# A minibinder for an Lrp/AsnC family regulator

The target, from a TACK group Lrp/AsnC family transcriptional regulator and possibly just one domain of it: MKAAILVSMDSGKLSTITDEVKKIQGVKEAFAVAGRADIVAIVDSKDLKDIANVSLKIFGIGGVSACETLVEVPM

The starting design, an 82-residue minibinder: SPNSIIVPIFPIKRENLPDDKEEREEYRQEMKEEFDDMSDELELYAENEEVREFKEDYEDLRDYLVDNPDEMIDEVKEMRRQ

Computed backbone of the complex, before any changes:
Amino acid sequence: MKAAILVSMDSGKLSTITDEVKKIQGVKEAFAVAGRADIVAIVDSKDLKDIANVSLKIFGIGGVSACETLVEVPM
Amino acid sequence: SPNSIIVPIFPIKRENLPDDKEEREEYRQEMKEEFDDMSDELELYAENEEVREFKEDYEDLRDYLVDNPDEMIDEVKEMRRQ
């Protein structure tokens, strides 16, 4: 199950938080962006609960102010 | 892929980590409304079996998080202390 997690920051260093996001189990890729968010994390996990747990772990990083998680549903 | 839809799950925001019970209840209601709105939108695609199965899992996640907002908030706050 694939998701993109849009991460917003209100403090801390972008490179440091991006590296912390990359270390989380289920995060395949993370990179800084310009736009409504500061970081995009690409996640591949077994089910929706695991994706939600990844989102909570990212939100637990100091300096993160918001996570918006977008889940792909195959049709 | 033209054979998929993108489903937002609830946003997690710093202002949604209150210590106060009334503020936690406001967060719970806001979260429930966002889940319910998205669940209604998924119903438009419910003839598709995979969307129907996802909608059931999505509603189970909603019920888990909406019924246990204190547990989620406290877990995030504990993560930030470490």
């Amino acid at each position: 199950m694939k998701a993109a997690i849009l991460v917003s920051m209100d403090s801390g260093k972008l490179s440091t938080i991006t590296d912390e996001v990359k270390k989380i189990q289920g995060v395949k890729e993370a990179f800084a962006v310009a736009g409504r968010a500061d970081i995009v994390a690409i996640v591949d996990s077994k089910d929706l609960k695991d994706i939600a747990n990844v989102s909570l772990k990212i939100f637990g990083i100091g300096g993160v102010s918001a996570c918006e998680t977008l889940v792909e549903v195959p049709m | 892929s033209p054979n998929s839809i993108i489903v937002p799950i609830f946003p997690i925001k710093r202002e949604n980590l209150p210590d106060d019970k009334e503020e936690r209840e406001e967060y719970r209601q806001e979260m429930k409304e966002e889940f319910d709105d998205m669940s209604d939108e998924l119903e438009l695609y419910a003839e598709n079996e995979e969307v129907r199965e996802f909608k059931e899992d999505y509603e189970d996640l909603r019920d888990y998080l909406v019924d246990n907002p204190d547990e989620m908030i406290d877990e995030v706050k504990e993560m930030r202390r470490q």

The site combines an exposed strand, from target Ser65 to Pro74, with a neighboring helix bearing target Leu48, Ala52, Leu56 and Phe59. The binder lays its own strand alongside the target's, and its helices cover the nonpolar surface nearby. All the complexes here are computer models, and every outcome is a prediction, not a measurement. Each variant is built on and compared with the template, the best design so far, and all mutations are in the binder.

## The flanks of the site

What does Ser4→Pro + Arg80→Ser do? Ser4, on the strand, hydrogen-bonds to target Glu72, and Arg80, on the third helix, to the backbone of target Phe59 and Val64. The variant ranks lower. Both new residues merely graze the target, and the binder's Asn3 and Asn48 lose their bonds to target Met75. Proline has no hydroxyl and serine lacks arginine's reach, so either could be responsible.

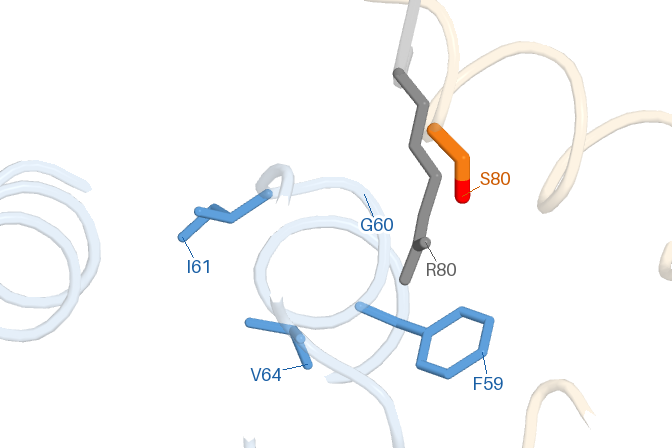
Arg80→Ser beside target Phe59, Gly60 and Val64, with the old side chain gray, the new one orange and the target's residues blue. Only one of the repeated predictions is pictured each time, with dashes for its possible hydrogen bonds; some don't hold up in repeat predictions, and the text doesn't count them.

How about Arg14→Lys + Leu17→Met + Val76→Tyr? Arg14, in the loop after the strand, forms a salt bridge with target Asp10 and a backbone bond with target Ser65, while Leu17 and Val76 rest against target Phe59. This one ranks far lower, with no reliable binding arrangement. The bulky tyrosine may crowd Phe59, though the mutations cannot be separated.

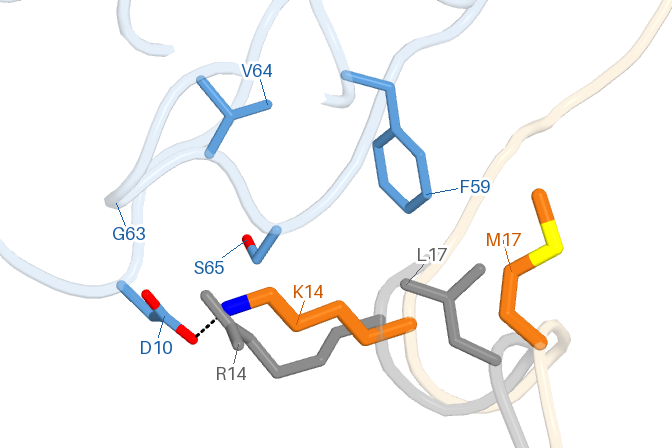
Arg14→Lys + Leu17→Met near target Asp10, Phe59 and Ser65.

## The strand and the second helix

Where does Pro8→Val + Phe54→Tyr lead? Pro8 only brushes target Thr69 and Leu70, whereas Phe54, on the second helix, nestles among target Met1, Leu48, Val71 and Val73. The ranking drops. Val8 reaches target Glu68 and Leu70, but Tyr54 loses target Met1, and the binder's Ile12 loses its backbone bond to target Cys67. A hydroxyl probably fits this greasy patch poorly.

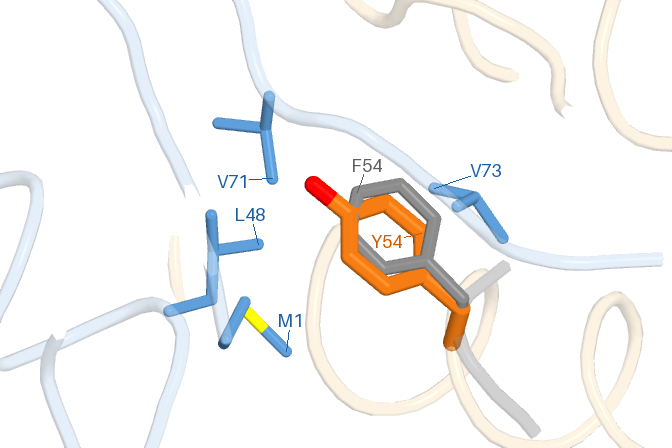
Phe54→Tyr among target Met1, Leu48, Val71 and Val73.

And Pro8→Ile + Lys13→Arg + Phe54→Leu? The same two positions change, along with Lys13, which skims target Phe59, Ser65 and Ala66. The result ranks lower. Ile8 adds little, and Arg13 forms a salt bridge with target Glu68 but approaches the like charge of target Arg36. Leu54 keeps only target Leu48 and Val73, suggesting that the patch needs phenylalanine's breadth as well as its nonpolar character.

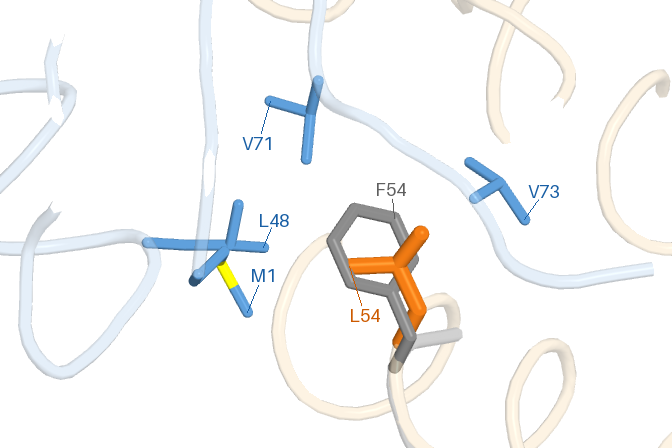
Phe54→Leu among target Met1, Leu48, Val71 and Val73.

What follows from Arg14→Glu + Asp57→Glu? Arg14 holds the salt bridge to target Asp10, and Asp57, on the second helix, hardly reaches target Leu48. The variant ranks higher and becomes the template. Glu14 keeps the backbone bond to target Ser65 and lies against it, although it now faces Asp10 with a like charge. Glu57, one carbon longer than before, contacts Leu48 and hydrogen-bonds to its backbone. That reach is a plausible source of the gain, and the salt bridge appears dispensable.

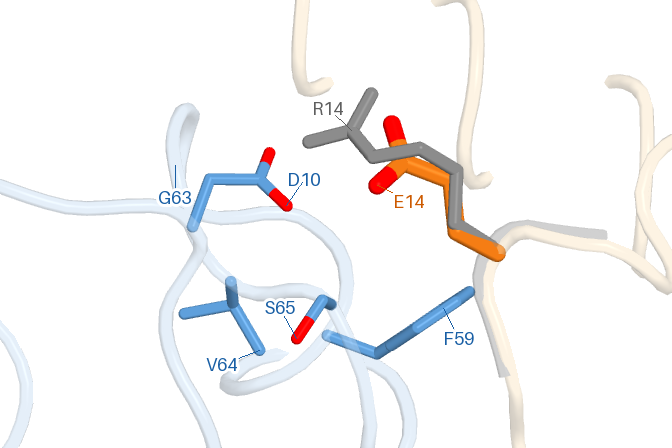
Arg14→Glu near target Asp10, Val64 and Ser65.

Does Ile6→Leu + Pro11→Ile matter? On the strand, Ile6 lies across target Leu70 and Glu72, and Pro11 grazes target Cys67 and Glu68. The ranking stays about level, so the template stands. Leu6 gives up Leu70, Ile11 meets Glu68, and the binder's Phe10 gains a backbone bond to target Thr69. A few nonpolar contacts fade elsewhere, and the changes seem to cancel.

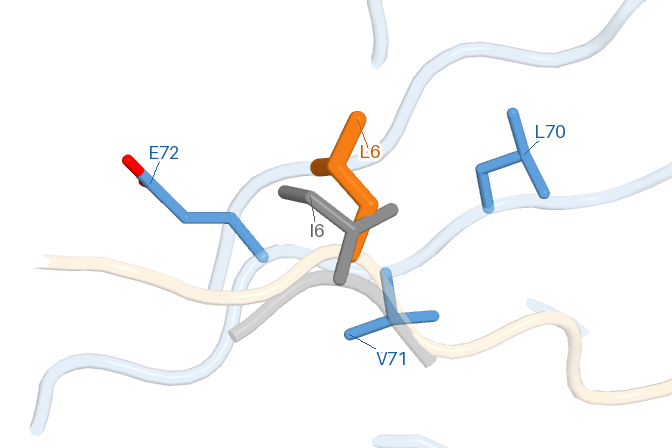
Ile6→Leu beside target Leu70, Val71 and Glu72.

What happens with Glu50→Asp + Phe54→His + Tyr58→Lys, all on the second helix? Glu50 skims target Val73, Pro74 and Met75, while Phe54 and Tyr58 both cover target Leu48. The variant ranks far lower and finds no dependable placement. Making both aromatic positions more polar likely strips Leu48 and its neighbors of their nonpolar cover.

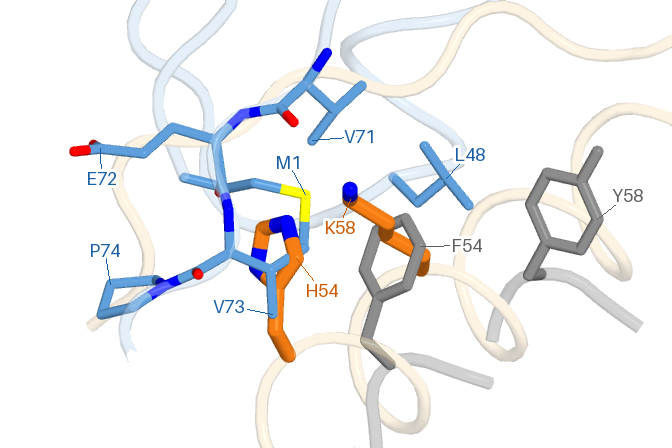
Phe54→His + Tyr58→Lys, with variant and template superimposed, near target Leu48, Val71 and Val73.

## The third helix and the paired strands

How does Asn3→Met + Val76→Ile fare? Asn3 makes a backbone bond with target Met75, and Val76 leans on target Phe59. The variant ranks about the same and is not kept. Both contacts persist, which makes sense: a backbone bond need not depend on the side chain, and isoleucine is just a slightly larger branched, nonpolar residue.

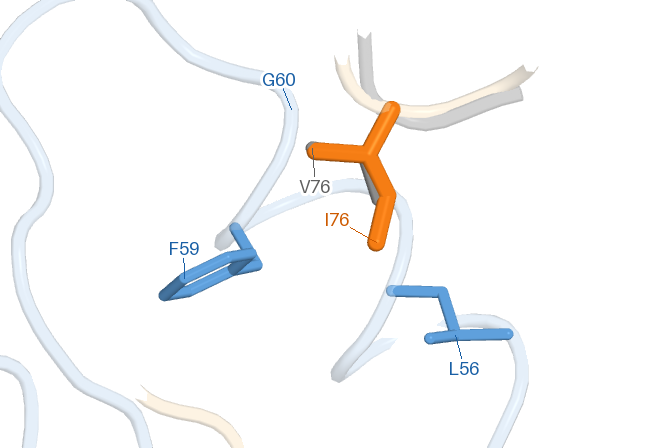
Val76→Ile beside target Leu56, Phe59 and Gly60.

What of Val7→His + Leu61→Phe + Arg80→Gln? Val7 pairs its backbone with target Val71, Leu61 on the second helix sits against target Leu48 and Ala52, and Arg80 bonds to the backbone of target Phe59 and Val64. This combination ranks far lower, and no trustworthy complex emerges. The two new rings may be too large for their places, and glutamine lacks arginine's length and charge.

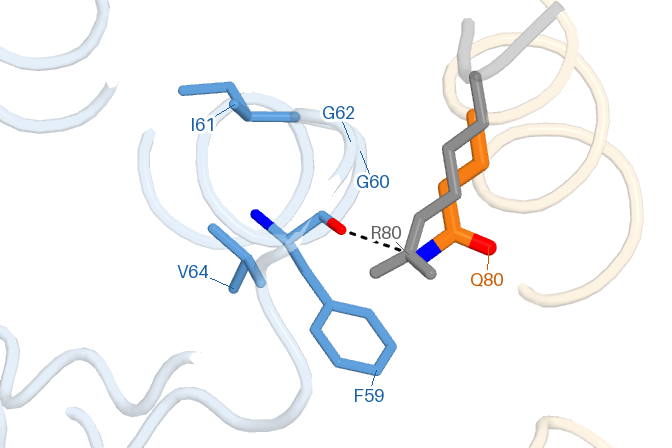
Arg80→Gln near target Phe59, Gly60 and Val64.

What comes of Ile9→Glu + Glu14→Asp + Glu50→Asp? Ile9 contacts target Ala52 and pairs with target Thr69, Glu14 holds target Ser65, and Glu50 lightly touches the region around target Pro74. The variant ranks lower, and the binder shifts. Glu9 hydrogen-bonds to target Ser55 and Thr69, Asp14 loses steady contact, and Asp50 meets Pro74. The binder's Asn3 and Ile5 now pair with target Val73 and Val71, so the strand has slipped, perhaps because a charge is unwelcome where isoleucine sat.

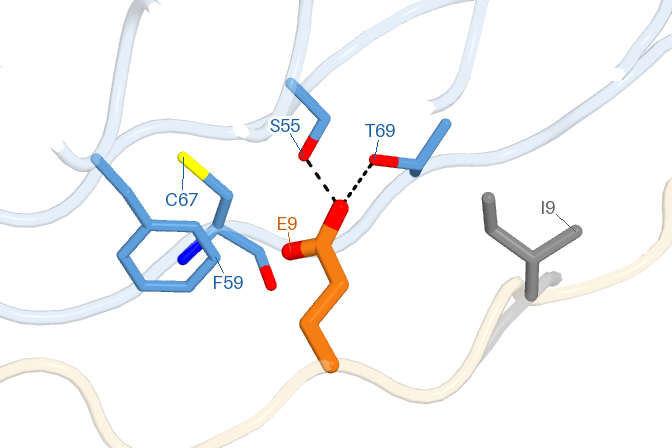
Ile9→Glu, with template and variant superimposed, near target Ser55, Cys67 and Thr69.

What about Leu61→Glu + Arg80→Met? Leu61 covers target Leu48 and Ala52, and Arg80 donates hydrogen bonds to the backbone of target Phe59 and Val64. The pair ranks far lower, without a convincing docked structure. Either mutation could explain it, since glutamate brings charge to a nonpolar surface and methionine's side chain cannot donate those bonds.

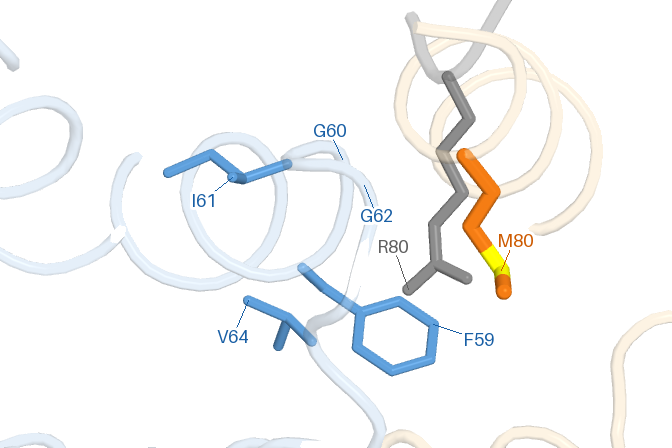
Arg80→Met, with variant and template superimposed, near target Phe59, Gly60 and Val64.

## The binder's amino terminus and the surroundings of target Phe59

Does Ser1→Ala + Leu17→Lys make a difference? Ser1 just brushes target Met75, and Leu17, in the loop, rests on target Phe59. The variant ranks far lower. Ala1 has no lasting contact, but Lys17 still touches Phe59, so the contacts do not explain so large a fall. Leucine's particular shape may matter here, or its role in the binder's own fold.

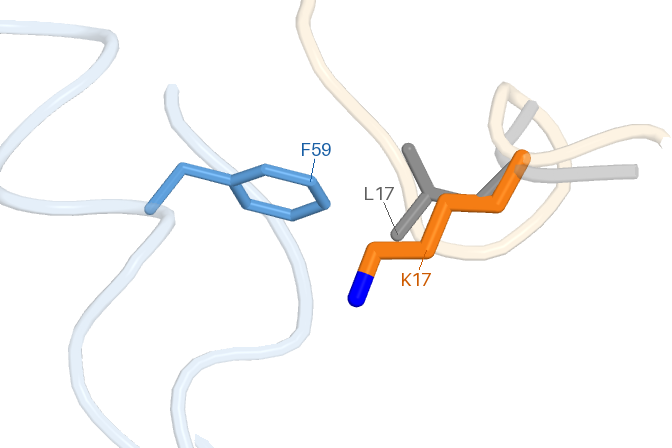
Leu17→Lys beside target Phe59.

How does Pro11→Glu + Leu17→Glu + Phe54→Tyr turn out? Pro11 lies near target Glu68, Leu17 against target Phe59, and Phe54 in the patch around target Val71. It ranks far lower, and its position on the target is uncertain. Each mutation adds polarity, and Glu11 might also repel Glu68. Tyr54 has already appeared in a variant that stayed docked, so it is unlikely to be the whole cause.

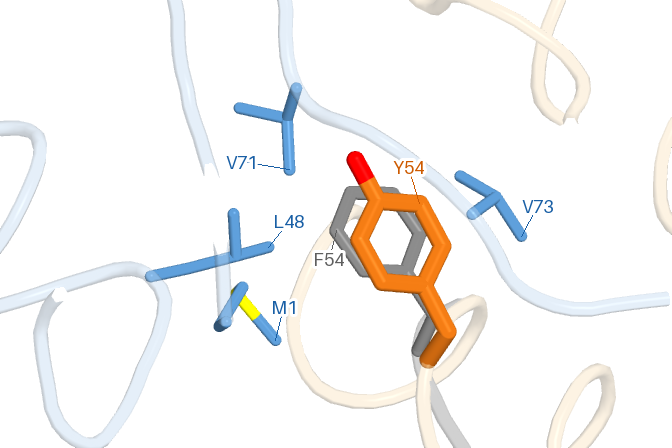
Phe54→Tyr among target Met1, Leu48, Val71 and Val73.

What is the effect of Ser1→Asp + Val76→Pro? Ser1 makes only glancing contact with target Met75, while Val76 supports target Phe59 from the third helix. The ranking falls far lower, and the binder moves. Asp1 ends up near the like charge of target Glu72, Pro76 loses steady contact, and the binder's Asn3 no longer bonds to Met75. Proline probably distorts the helix, as it cannot donate a backbone hydrogen bond.

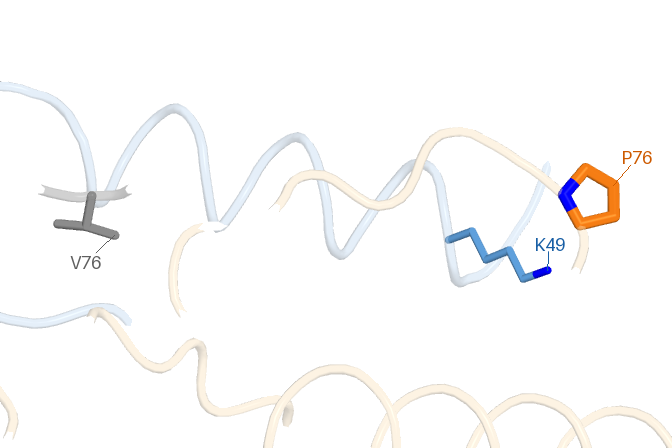
Val76→Pro, with template and variant superimposed, shown with target Lys49.

## Along the binder's strand

Where does Ser4→Ile + Lys13→Leu + Leu61→Glu land? Ser4 bonds to target Glu72, Lys13 grazes target Phe59, Ser65 and Ala66, and Leu61 covers target Leu48 and Ala52. It ranks far lower, with no credible binding mode. Both variants carrying Glu61 behave this way, which casts suspicion on that charge, though losing the hydroxyl of Ser4 may contribute.

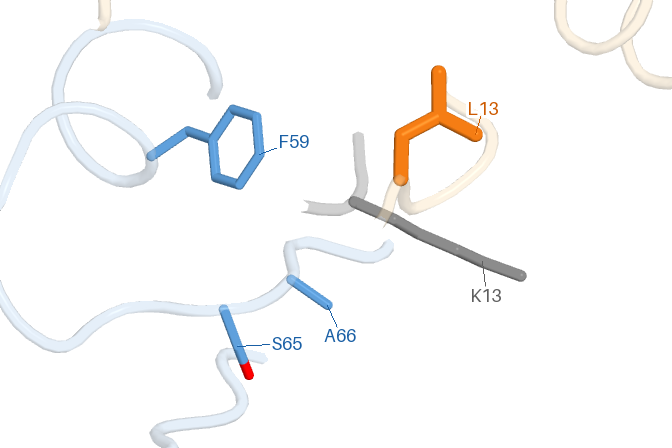
Lys13→Leu near target Phe59, Ser65 and Ala66.

What does Lys13→Arg + Glu14→Pro bring? Lys13 has only light contacts near target Ala66, and Glu14 bonds to the backbone of target Ser65 while facing target Asp10. The ranking is essentially unchanged, and the template stays. Arg13 skims target Phe59, and Pro14 settles against Phe59 and Ser65. The backbone bond is gone, perhaps offset by the new packing and the removal of a like charge.

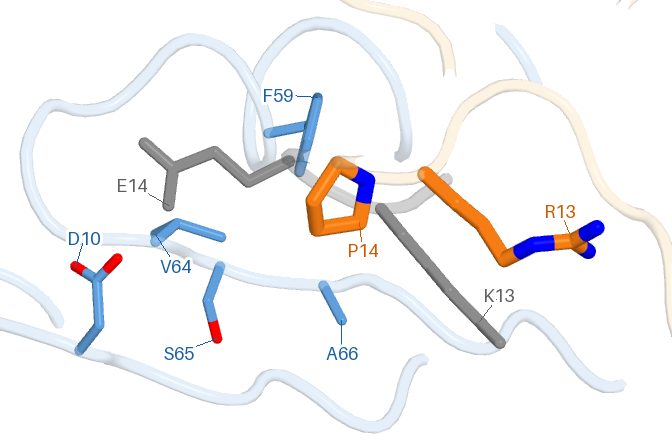
Lys13→Arg + Glu14→Pro near target Asp10, Phe59, Ser65 and Ala66.

And what of Phe10→Leu + Pro11→Thr + Met38→Ile? Neither Phe10 on the strand nor Met38 on the first helix touches the target steadily, and Pro11 grazes target Cys67 and Glu68. The variant ranks far higher and becomes the template. Leu10 contacts target Ala52 and makes a backbone bond with target Thr69, Thr11 still touches only lightly, and Ile38 makes no steady contact. The binder's Lys13 now reaches target Ala66. Leucine may fit better against the target's helix, and threonine suits a strand better than proline does. No mutation is isolated, however, and a similar bond to Thr69 arose earlier without a gain.

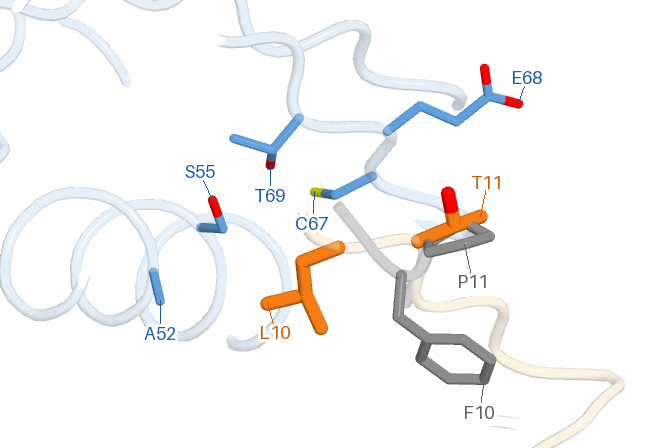
Phe10→Leu + Pro11→Thr near target Ala52, Cys67, Glu68 and Thr69.

## What this target wants

That variant is the best overall. It carries Phe10→Leu + Pro11→Thr + Arg14→Glu + Met38→Ile + Asp57→Glu, ranks far higher than the start, and has a confidently predicted interface.

Its sequence: SPNSIIVPILTIKEENLPDDKEEREEYRQEMKEEFDDISDELELYAENEEVREFKEEYEDLRDYLVDNPDEMIDEVKEMRRQ

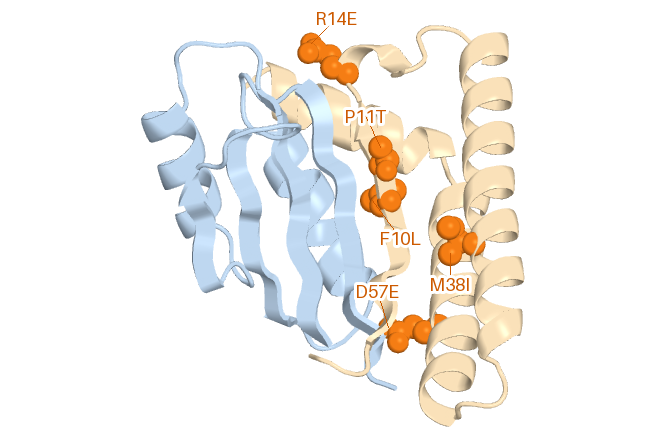
The whole final complex, with the target pale blue, the binder pale orange and the side chains that differ from the start as orange spheres.

The predictions favor a binder whose backbone, from Asn3 to Glu14, pairs with the target from Met75 back to Ser65. Along it they favor serine at 4 for target Glu72, aliphatic side chains at 5, 6, 7, 9, 10 and 12, and threonine at 11. Position 14 accepts glutamate or proline and appears not to need a salt bridge.

Around target Leu48, the preferred binder residues are Phe54, Tyr58 and Leu61, with Glu57 long enough to reach the target's backbone. Around target Phe59, they are Leu17, valine or isoleucine at 76, and Arg80 for its backbone hydrogen bonds.

Because mutations always come in groups, the cautions are inferences. The predictions disfavor charge at binder positions 9, 17 and 61, a smaller or more polar residue at 54, proline or tyrosine at 76, and giving up Ser4 or Arg80.